# Substitutions in a minibinder against a Streptomyces PIN domain protein

The target is a PIN domain-containing protein from Streptomyces, and the sequence used may represent a single domain of it. Its site combines hydrophobic side chains from strands, a helix and a loop with charged residues and exposed backbone groups.

Target sequence: MVLDTNDLLHYSRYDKIPWAKLYGKNTVVVIPHVVVDEIDKKSYATSDTIRRRARGVFALLEQTLTEQRQGEATAGGVRFEVLLDEPQHVRLPNNDDEIVARACELQQAIAPVQVTVLTGDNGMRTRALAWGLEAEKLPEKYRIEQIAARQKEEYLQIITAPDELEPASAP

Starting sequence of the helical, 80-residue minibinder: MSAAEEEELAQIEVYVRYDLYRAIRSGSLNVVIGSIRRLRRRLPRRYRRRIRRVGRQWSRKFPSRRSRRLIRRYLRILLA

Modelled complex:
Amino acid sequence: MVLDTNDLLHYSRYDKIPWAKLYGKNTVVVIPHVVVDEIDKKSYATSDTIRRRARGVFALLEQTLTEQRQGEATAGGVRFEVLLDEPQHVRLPNNDDEIVARACELQQAIAPVQVTVLTGDNGMRTRALAWGLEAEKLPEKYRIEQIAARQKEEYLQIITAPDELEPASAP
Amino acid sequence: MSAAEEEELAQIEVYVRYDLYRAIRSGSLNVVIGSIRRLRRRLPRRYRRRIRRVGRQWSRKFPSRRSRRLIRRYLRILLA
């Protein structure tokens, strides 16, 4: 699974996503170097929300990689890896195209292991499919906006739920 | 072979393939030494032939003398 930046910033923290249940125990979650750099830029963003999310992702990634070096316990039951650029690599001007290009290169290198591009962007999924990769998106229930809406609905159900101890009937 | 054993071997093969790719790109085993040690603990002796086959496939994909040396050394440490 090759991730884009939005997978890390606009969904549940990746350690709370059940990667092994969703995609299998033999999955490697791959974070391309260009995605690491985008998150680094966002850790200095003027938006307080985006800045905190980006800083949180970096802290979690450092912890994840450290724990993996010490053992096999990992977030979501799978291995996480950062795919560093080769020395002197020149990136494509568009970061989405760069991510897909790195996924294509990885697919050629590790075949027959299947590479999947994970993104909510329809254009990226279409380009990945056209290049012969698989493409998927995270389930909508893991989007931060969907989680917040679900928690609000659950809260409203609690405070507005009828009391079963007071049925409408009387003798 | 049971379904659980086949799944475990499939996972080990994915990790070996990815490790070999990392080693070849970096020109060194240093980036994968920890992974080799962890995988060695998990790899049953009966699967060593399948892992050597992966190494032969990688040697054909990356035929340079440096890449083949890295692949041989990776497997020597993993299968020790």

All structures and binding effects described here come from computation, and none has been measured. Each design is made from, and compared with, the best one so far, called the working design.

## Lysine in place of Gln11

Gln11, in the binder's first helix, hydrogen-bonds to the backbone of target Lys25 and rests against Lys25 and Asn26. With lysine here, predicted binding is reduced, and the starting design is kept. The variant cannot be placed reliably on the target; a positive charge beside target Lys25 may be unwelcome.

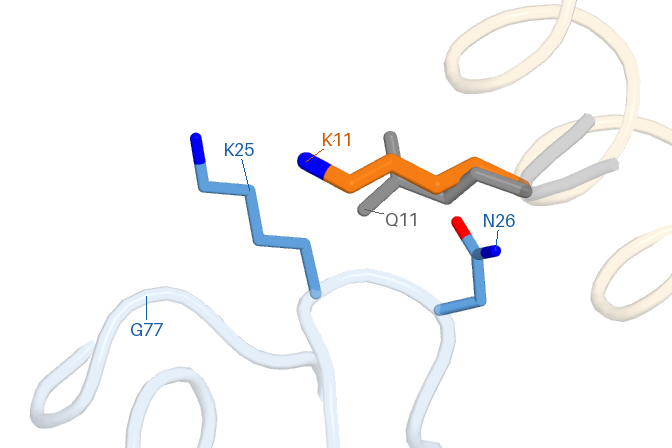
Lysine (orange) in place of binder Gln11 (gray), with target Lys25, Asn26 and Gly77 in blue. Only one of the repeated predictions is pictured each time, with dashes for its possible hydrogen bonds; only those that persist from model to model count as bonds in the text.

## Aspartate in place of Tyr21 and phenylalanine in place of Arg42

Tyr21, in the first helix, lies against target Leu106 and Ala109, while Arg42, in the second, has no stable target contact. The design ranks lower and is set aside. Its binding mode is uncertain. A carboxylate would plausibly suit this nonpolar patch poorly, but the effects of the two substitutions cannot be separated.

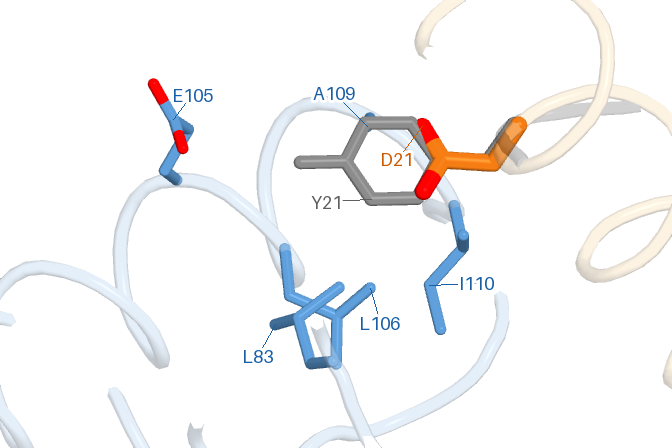
Aspartate in place of Tyr21, overlaid on the earlier design's pose, with target Leu83, Glu105, Leu106, Ala109 and Ile110.

## Methionine in place of Trp58

Trp58, in the third helix, sits against target Ala109 and Ile110. The methionine variant is a far better predicted binder and becomes the working design.

Met58 only grazes Ala109, but contacts shift along the first helix. Binder Arg17 now meets target Ile110, which binder Tyr21 no longer touches, and binder Arg25 gains contact with target Leu83 and a salt bridge to Glu105. Exchanging a bulky indole for a flexible chain may let the first helix settle more favorably.

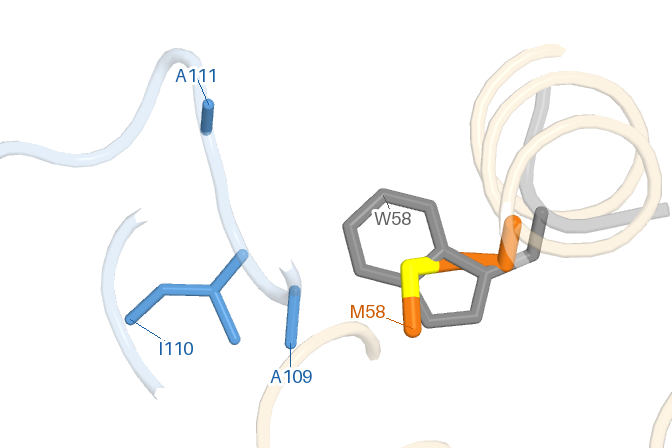
Methionine in place of Trp58, with target Ala109, Ile110 and Ala111.

## Valine in place of Arg38

From the second helix, Arg38 hydrogen-bonds to the backbone of target Gln68 and Arg69 and touches Arg69 and Gly71. Valine leaves predicted binding essentially unchanged and is not adopted. It keeps only the Gly71 contact, suggesting that the arginine's hydrogen bonds bring little net benefit.

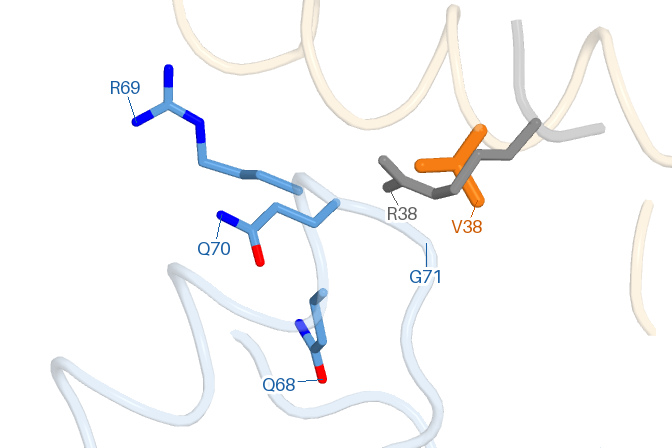
Valine in place of Arg38, with target Gln68, Arg69, Gln70 and Gly71.

## Tyrosine in place of Gln11

In the working design, Gln11 bonds to the backbone of target Lys25 and touches Asn26. Tyrosine is computed to be unfavorable, so glutamine stays.

The ring still meets Asn26, but the hydrogen bond is gone. Farther along, binder Asp19 loses its salt bridge to target Arg79, and binder Arg38 replaces Arg22 as the positive charge near that arginine. Together with the lysine result, this suggests that a neutral amide fits position 11 particularly well.

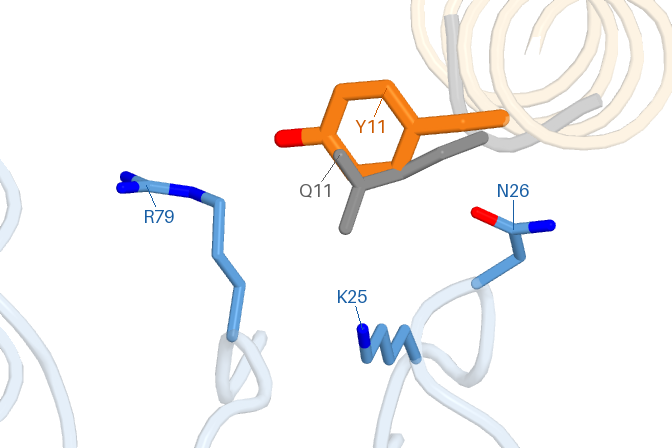
Tyrosine in place of Gln11, with target Lys25, Asn26 and Arg79.

## Leucine in place of Asp19 and methionine in place of Arg38

Asp19, in the first helix, forms a salt bridge with target Arg79, and binder Arg38 bonds to the backbone of target Gln68 and Arg69. Predicted binding is greatly reduced, and both substitutions are discarded. No dependable arrangement of the complex emerges. Since valine is tolerated at position 38, loss of the Asp19 charge is the likelier cause, although it is not tested alone.

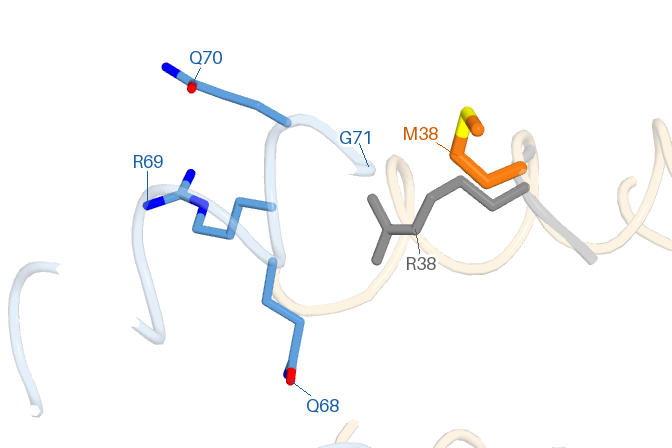
Methionine in place of Arg38, overlaid on the earlier design's pose, with target Gln68 through Gly71.

## Aspartate in place of Gln11 and phenylalanine in place of Val14

Gln11 engages target Lys25 and Asn26, and Val14, a helical turn away, touches target Val113. This design ranks far lower and is dropped.

Asp11 stays against Asn26 without the backbone hydrogen bond, which a carboxylate cannot donate. Phe14 reaches target Val28, Ile110 and Val113, yet binder Tyr18 leaves target Val30 and the Asp19 salt bridge to target Arg79 breaks. The larger ring may gain its contacts by displacing its neighbors, though either substitution could be responsible.

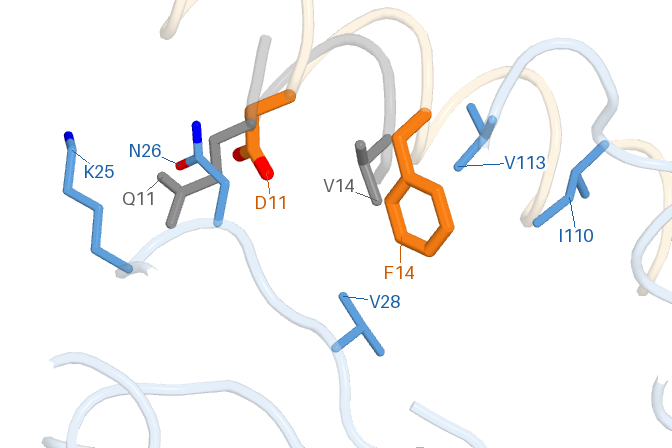
Aspartate in place of Gln11 and phenylalanine in place of Val14, with target Lys25, Asn26, Val28, Ile110 and Val113.

## Arginine in place of Lys61

Lys61, in the third helix, hydrogen-bonds to the backbone of target Gln108, Ala109 and Ala111. The arginine variant ranks about level, and lysine is retained. Arg61 bonds to Ala109 and Ala111 and leans on the latter, so either cationic donor appears able to serve these backbone carbonyls.

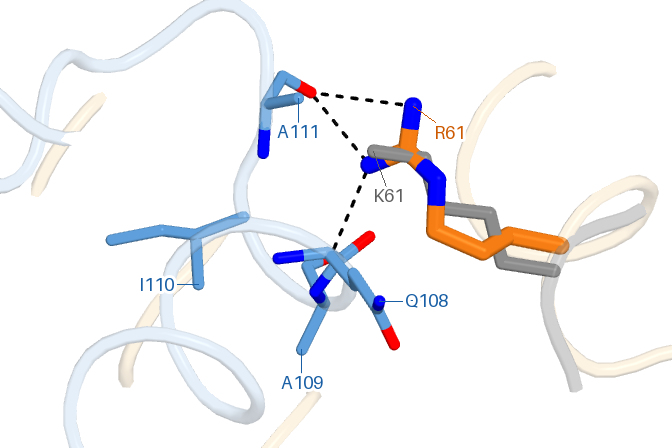
Arginine in place of Lys61, with target Gln108 through Ala111.

## Isoleucine in place of Leu20 and glutamate in place of Arg53

Neither Leu20, in the first helix, nor Arg53, in the third, contacts the target consistently. Predicted binding is improved, and both substitutions enter the working design.

The new residues also lie off the interface. Elsewhere a few contacts disappear, including a hydrogen bond from binder Ser35 to target Arg79, so contacts do not explain the gain. Altered helix packing or less repulsion within this arginine-rich binder might contribute.

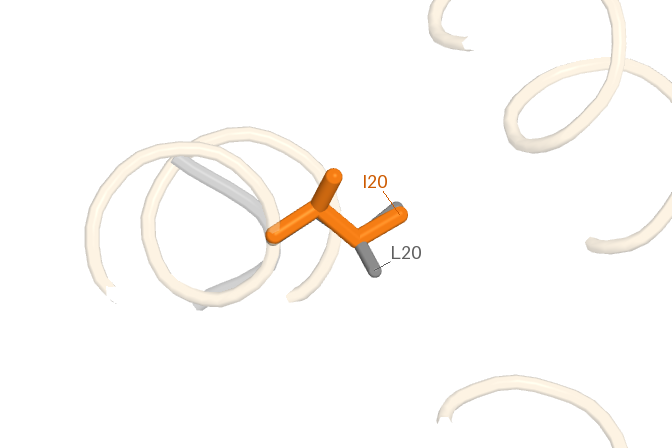
Isoleucine in place of Leu20, with no target residue near enough to be drawn.

## Asparagine in place of Arg17

Arg17, in the first helix, lies along target Ile110 and hydrogen-bonds to the backbone of Ala111. With asparagine the modelled interface deteriorates sharply, and arginine is kept.

Asn17 touches Ile110 and Val113 but lacks the backbone bond, and binder Lys61 loses its bond to target Gln108. The position probably needs arginine's length to carry a donor across the hydrophobic surface to the loop backbone.

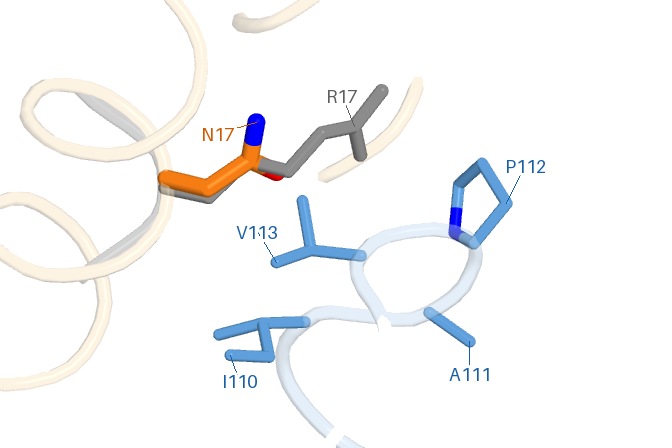
Asparagine in place of Arg17, with target Ile110, Ala111, Pro112 and Val113.

## Alanine in place of both Ser35 and Arg46

Ser35, in the second helix, now only brushes target Arg79, and Arg46, in the third, has no lasting target contact. The resulting design is a better predicted binder and is carried forward. Ala35 remains marginal to the interface and Ala46 stays off it, leaving the gain unexplained by contacts. Alanine's strong helix propensity may help at either position.

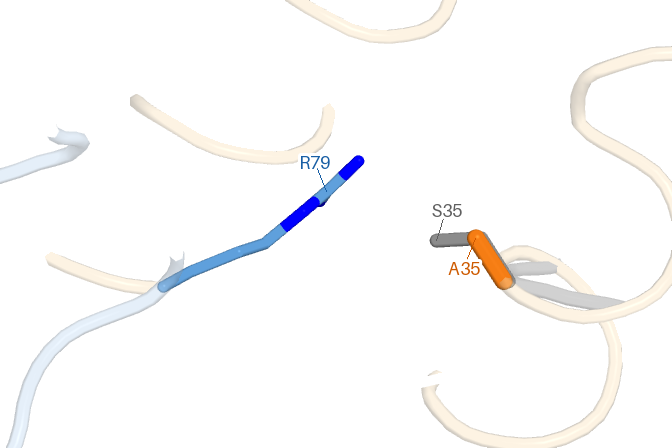
Alanine in place of Ser35, with target Arg79.

## Tryptophan in place of Tyr15 and leucine in place of Arg38

Tyr15, in the first helix, rests on target Val28 and Arg79, while binder Arg38 bonds to the backbone of target Gln68 and Arg69. The pair of substitutions is computed to be unfavorable and is not retained.

Trp15 keeps Arg79 but loses Val28. Leu38 touches target Gly71, whose backbone gains a hydrogen bond from binder Arg41. Given the earlier tolerance at position 38, a poorer fit of the indole is plausible, though unproven.

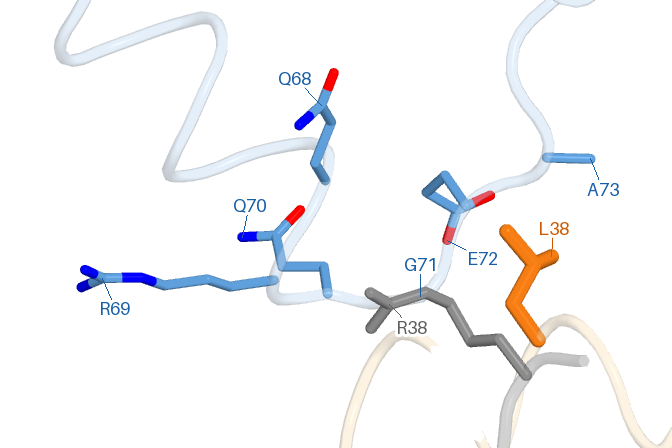
Leucine in place of Arg38, with target Gln68 through Ala73.

## Glutamate in place of Phe62

Phe62, in the loop after the third helix, sits against target Ala109. Glutamate makes a poorer predicted binder, so phenylalanine remains. Glu62 has no persistent target contact, probably because a carboxylate prefers solvent to the alanine methyl group that the ring covers.

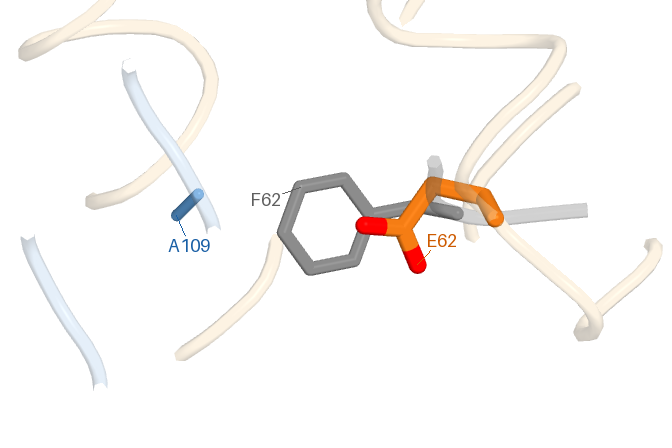
Glutamate in place of Phe62, with target Ala109.

## Lysine in place of Arg22

Arg22, in the first helix, forms a salt bridge with target Glu81 while lying near the like charge of target Arg79. The modelled interface improves with lysine, which joins the working design.

Lys22 has the same charged neighbors, and binder Arg17 gains contact with target Pro112. A compact ammonium group may pair with Glu81 while fitting beside Arg79 more easily than a broad guanidinium does.

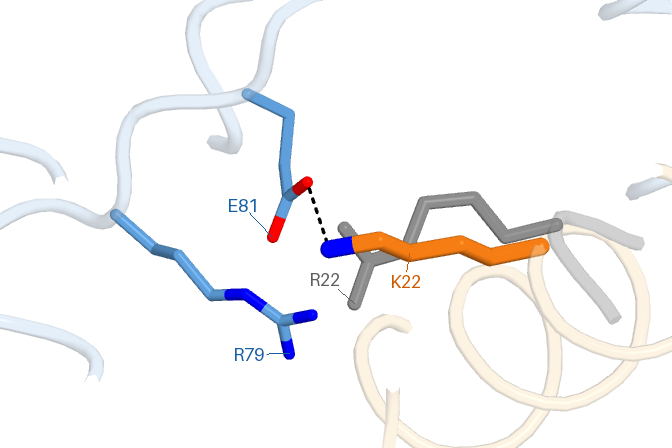
Lysine in place of Arg22, with target Arg79 and Glu81.

## Isoleucine in place of Lys22 and leucine in place of Phe62

Binder Lys22 pairs with target Glu81, and binder Phe62 covers target Ala109. Predicted binding is much reduced, and the working design stands.

Ile22 forms no salt bridge and scarcely reaches target Leu83, Leu62 has no steady partner, and binder Arg17 loses target Pro112. Both the missing charge pair and the lost aromatic contact may contribute.

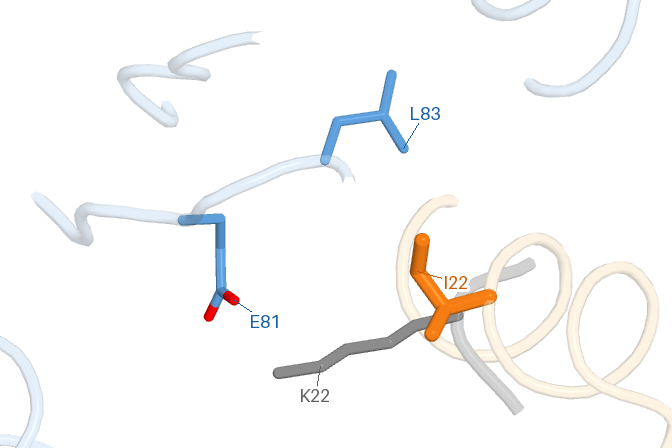
Isoleucine in place of Lys22, with target Glu81 and Leu83.

## Histidine in place of Tyr21

Binder Tyr21 contacts target Leu106 and Ala109. With histidine, predicted binding is about the same, and tyrosine is kept. His21 retains only Ala109, while binder Arg17 loses target Pro112 and binder Arg38 its bond to target Arg69. A smaller ring appears sufficient here.

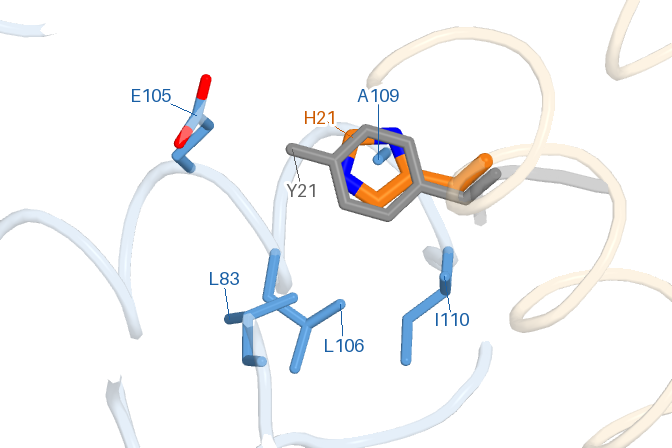
Histidine in place of Tyr21, with target Leu83, Glu105, Leu106, Ala109 and Ile110.

## Aspartate in place of Glu7 and serine in place of Ala10

Early in the first helix, Glu7 lies against target Lys25 and Ala10 just reaches target Asn26. The design ranks about equally and is not taken forward. Asp7 leaves Lys25 and only skims Asn26, while Ser10 hydrogen-bonds to Asn26. The loss and gain may cancel, or both may matter little.

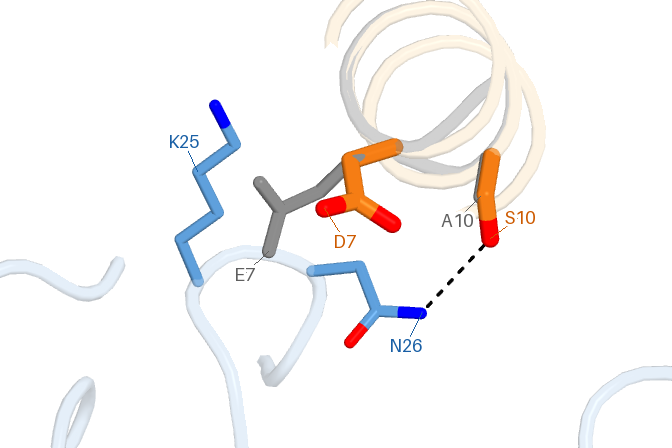
Aspartate in place of Glu7 and serine in place of Ala10, with target Lys25 and Asn26.

## The design with Ile20, Lys22, Ala35, Ala46, Glu53 and Met58

The best design overall is the one obtained on introducing Lys22. It is a far better predicted binder than the starting design, and its interface is modelled with confidence.

Final sequence: MSAAEEEELAQIEVYVRYDIYKAIRSGSLNVVIGAIRRLRRRLPRAYRRRIREVGRQMSRKFPSRRSRRLIRRYLRILLA

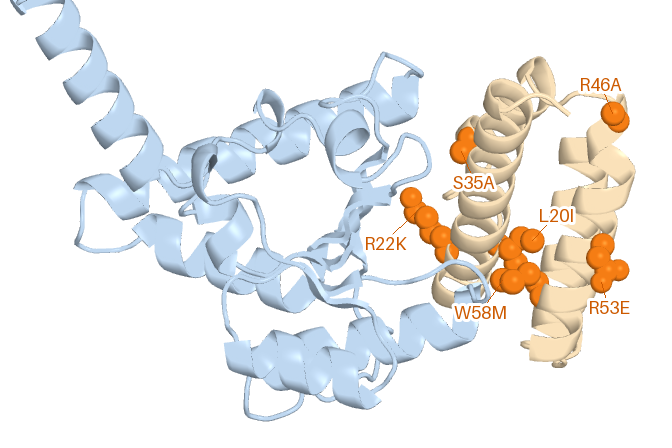
The final complex, with the target pale blue, the binder pale orange and side chains that differ from the start as orange spheres.

The predictions favor an interface carried mainly by the binder's first helix. Val14, Tyr15, Tyr18 and Tyr21 cover target Val113, Val28, Val30, Leu106 and Ala109, supported by the aromatic Phe62. Around them, the preferred hydrogen-bond donors to the target backbone are glutamine at 11, a long arginine at 17, and lysine or arginine at 61. Target Arg79 and Glu81 are matched by aspartate at 19 and a cation at 22, where lysine ranks above arginine. Binder Arg25 pairs with target Glu86 and Glu105, although, like Tyr18, it is never varied.

The predictions also favor methionine over tryptophan at 58, and they tolerate valine at 38 and histidine at 21. They argue against lysine or tyrosine at 11, a short asparagine at 17 and glutamate at 62. Less certainly, because the evidence comes from paired substitutions, they disfavor larger rings at 14 and 15, aspartate at 21, and hydrophobic residues in place of the charges at 19 and 22.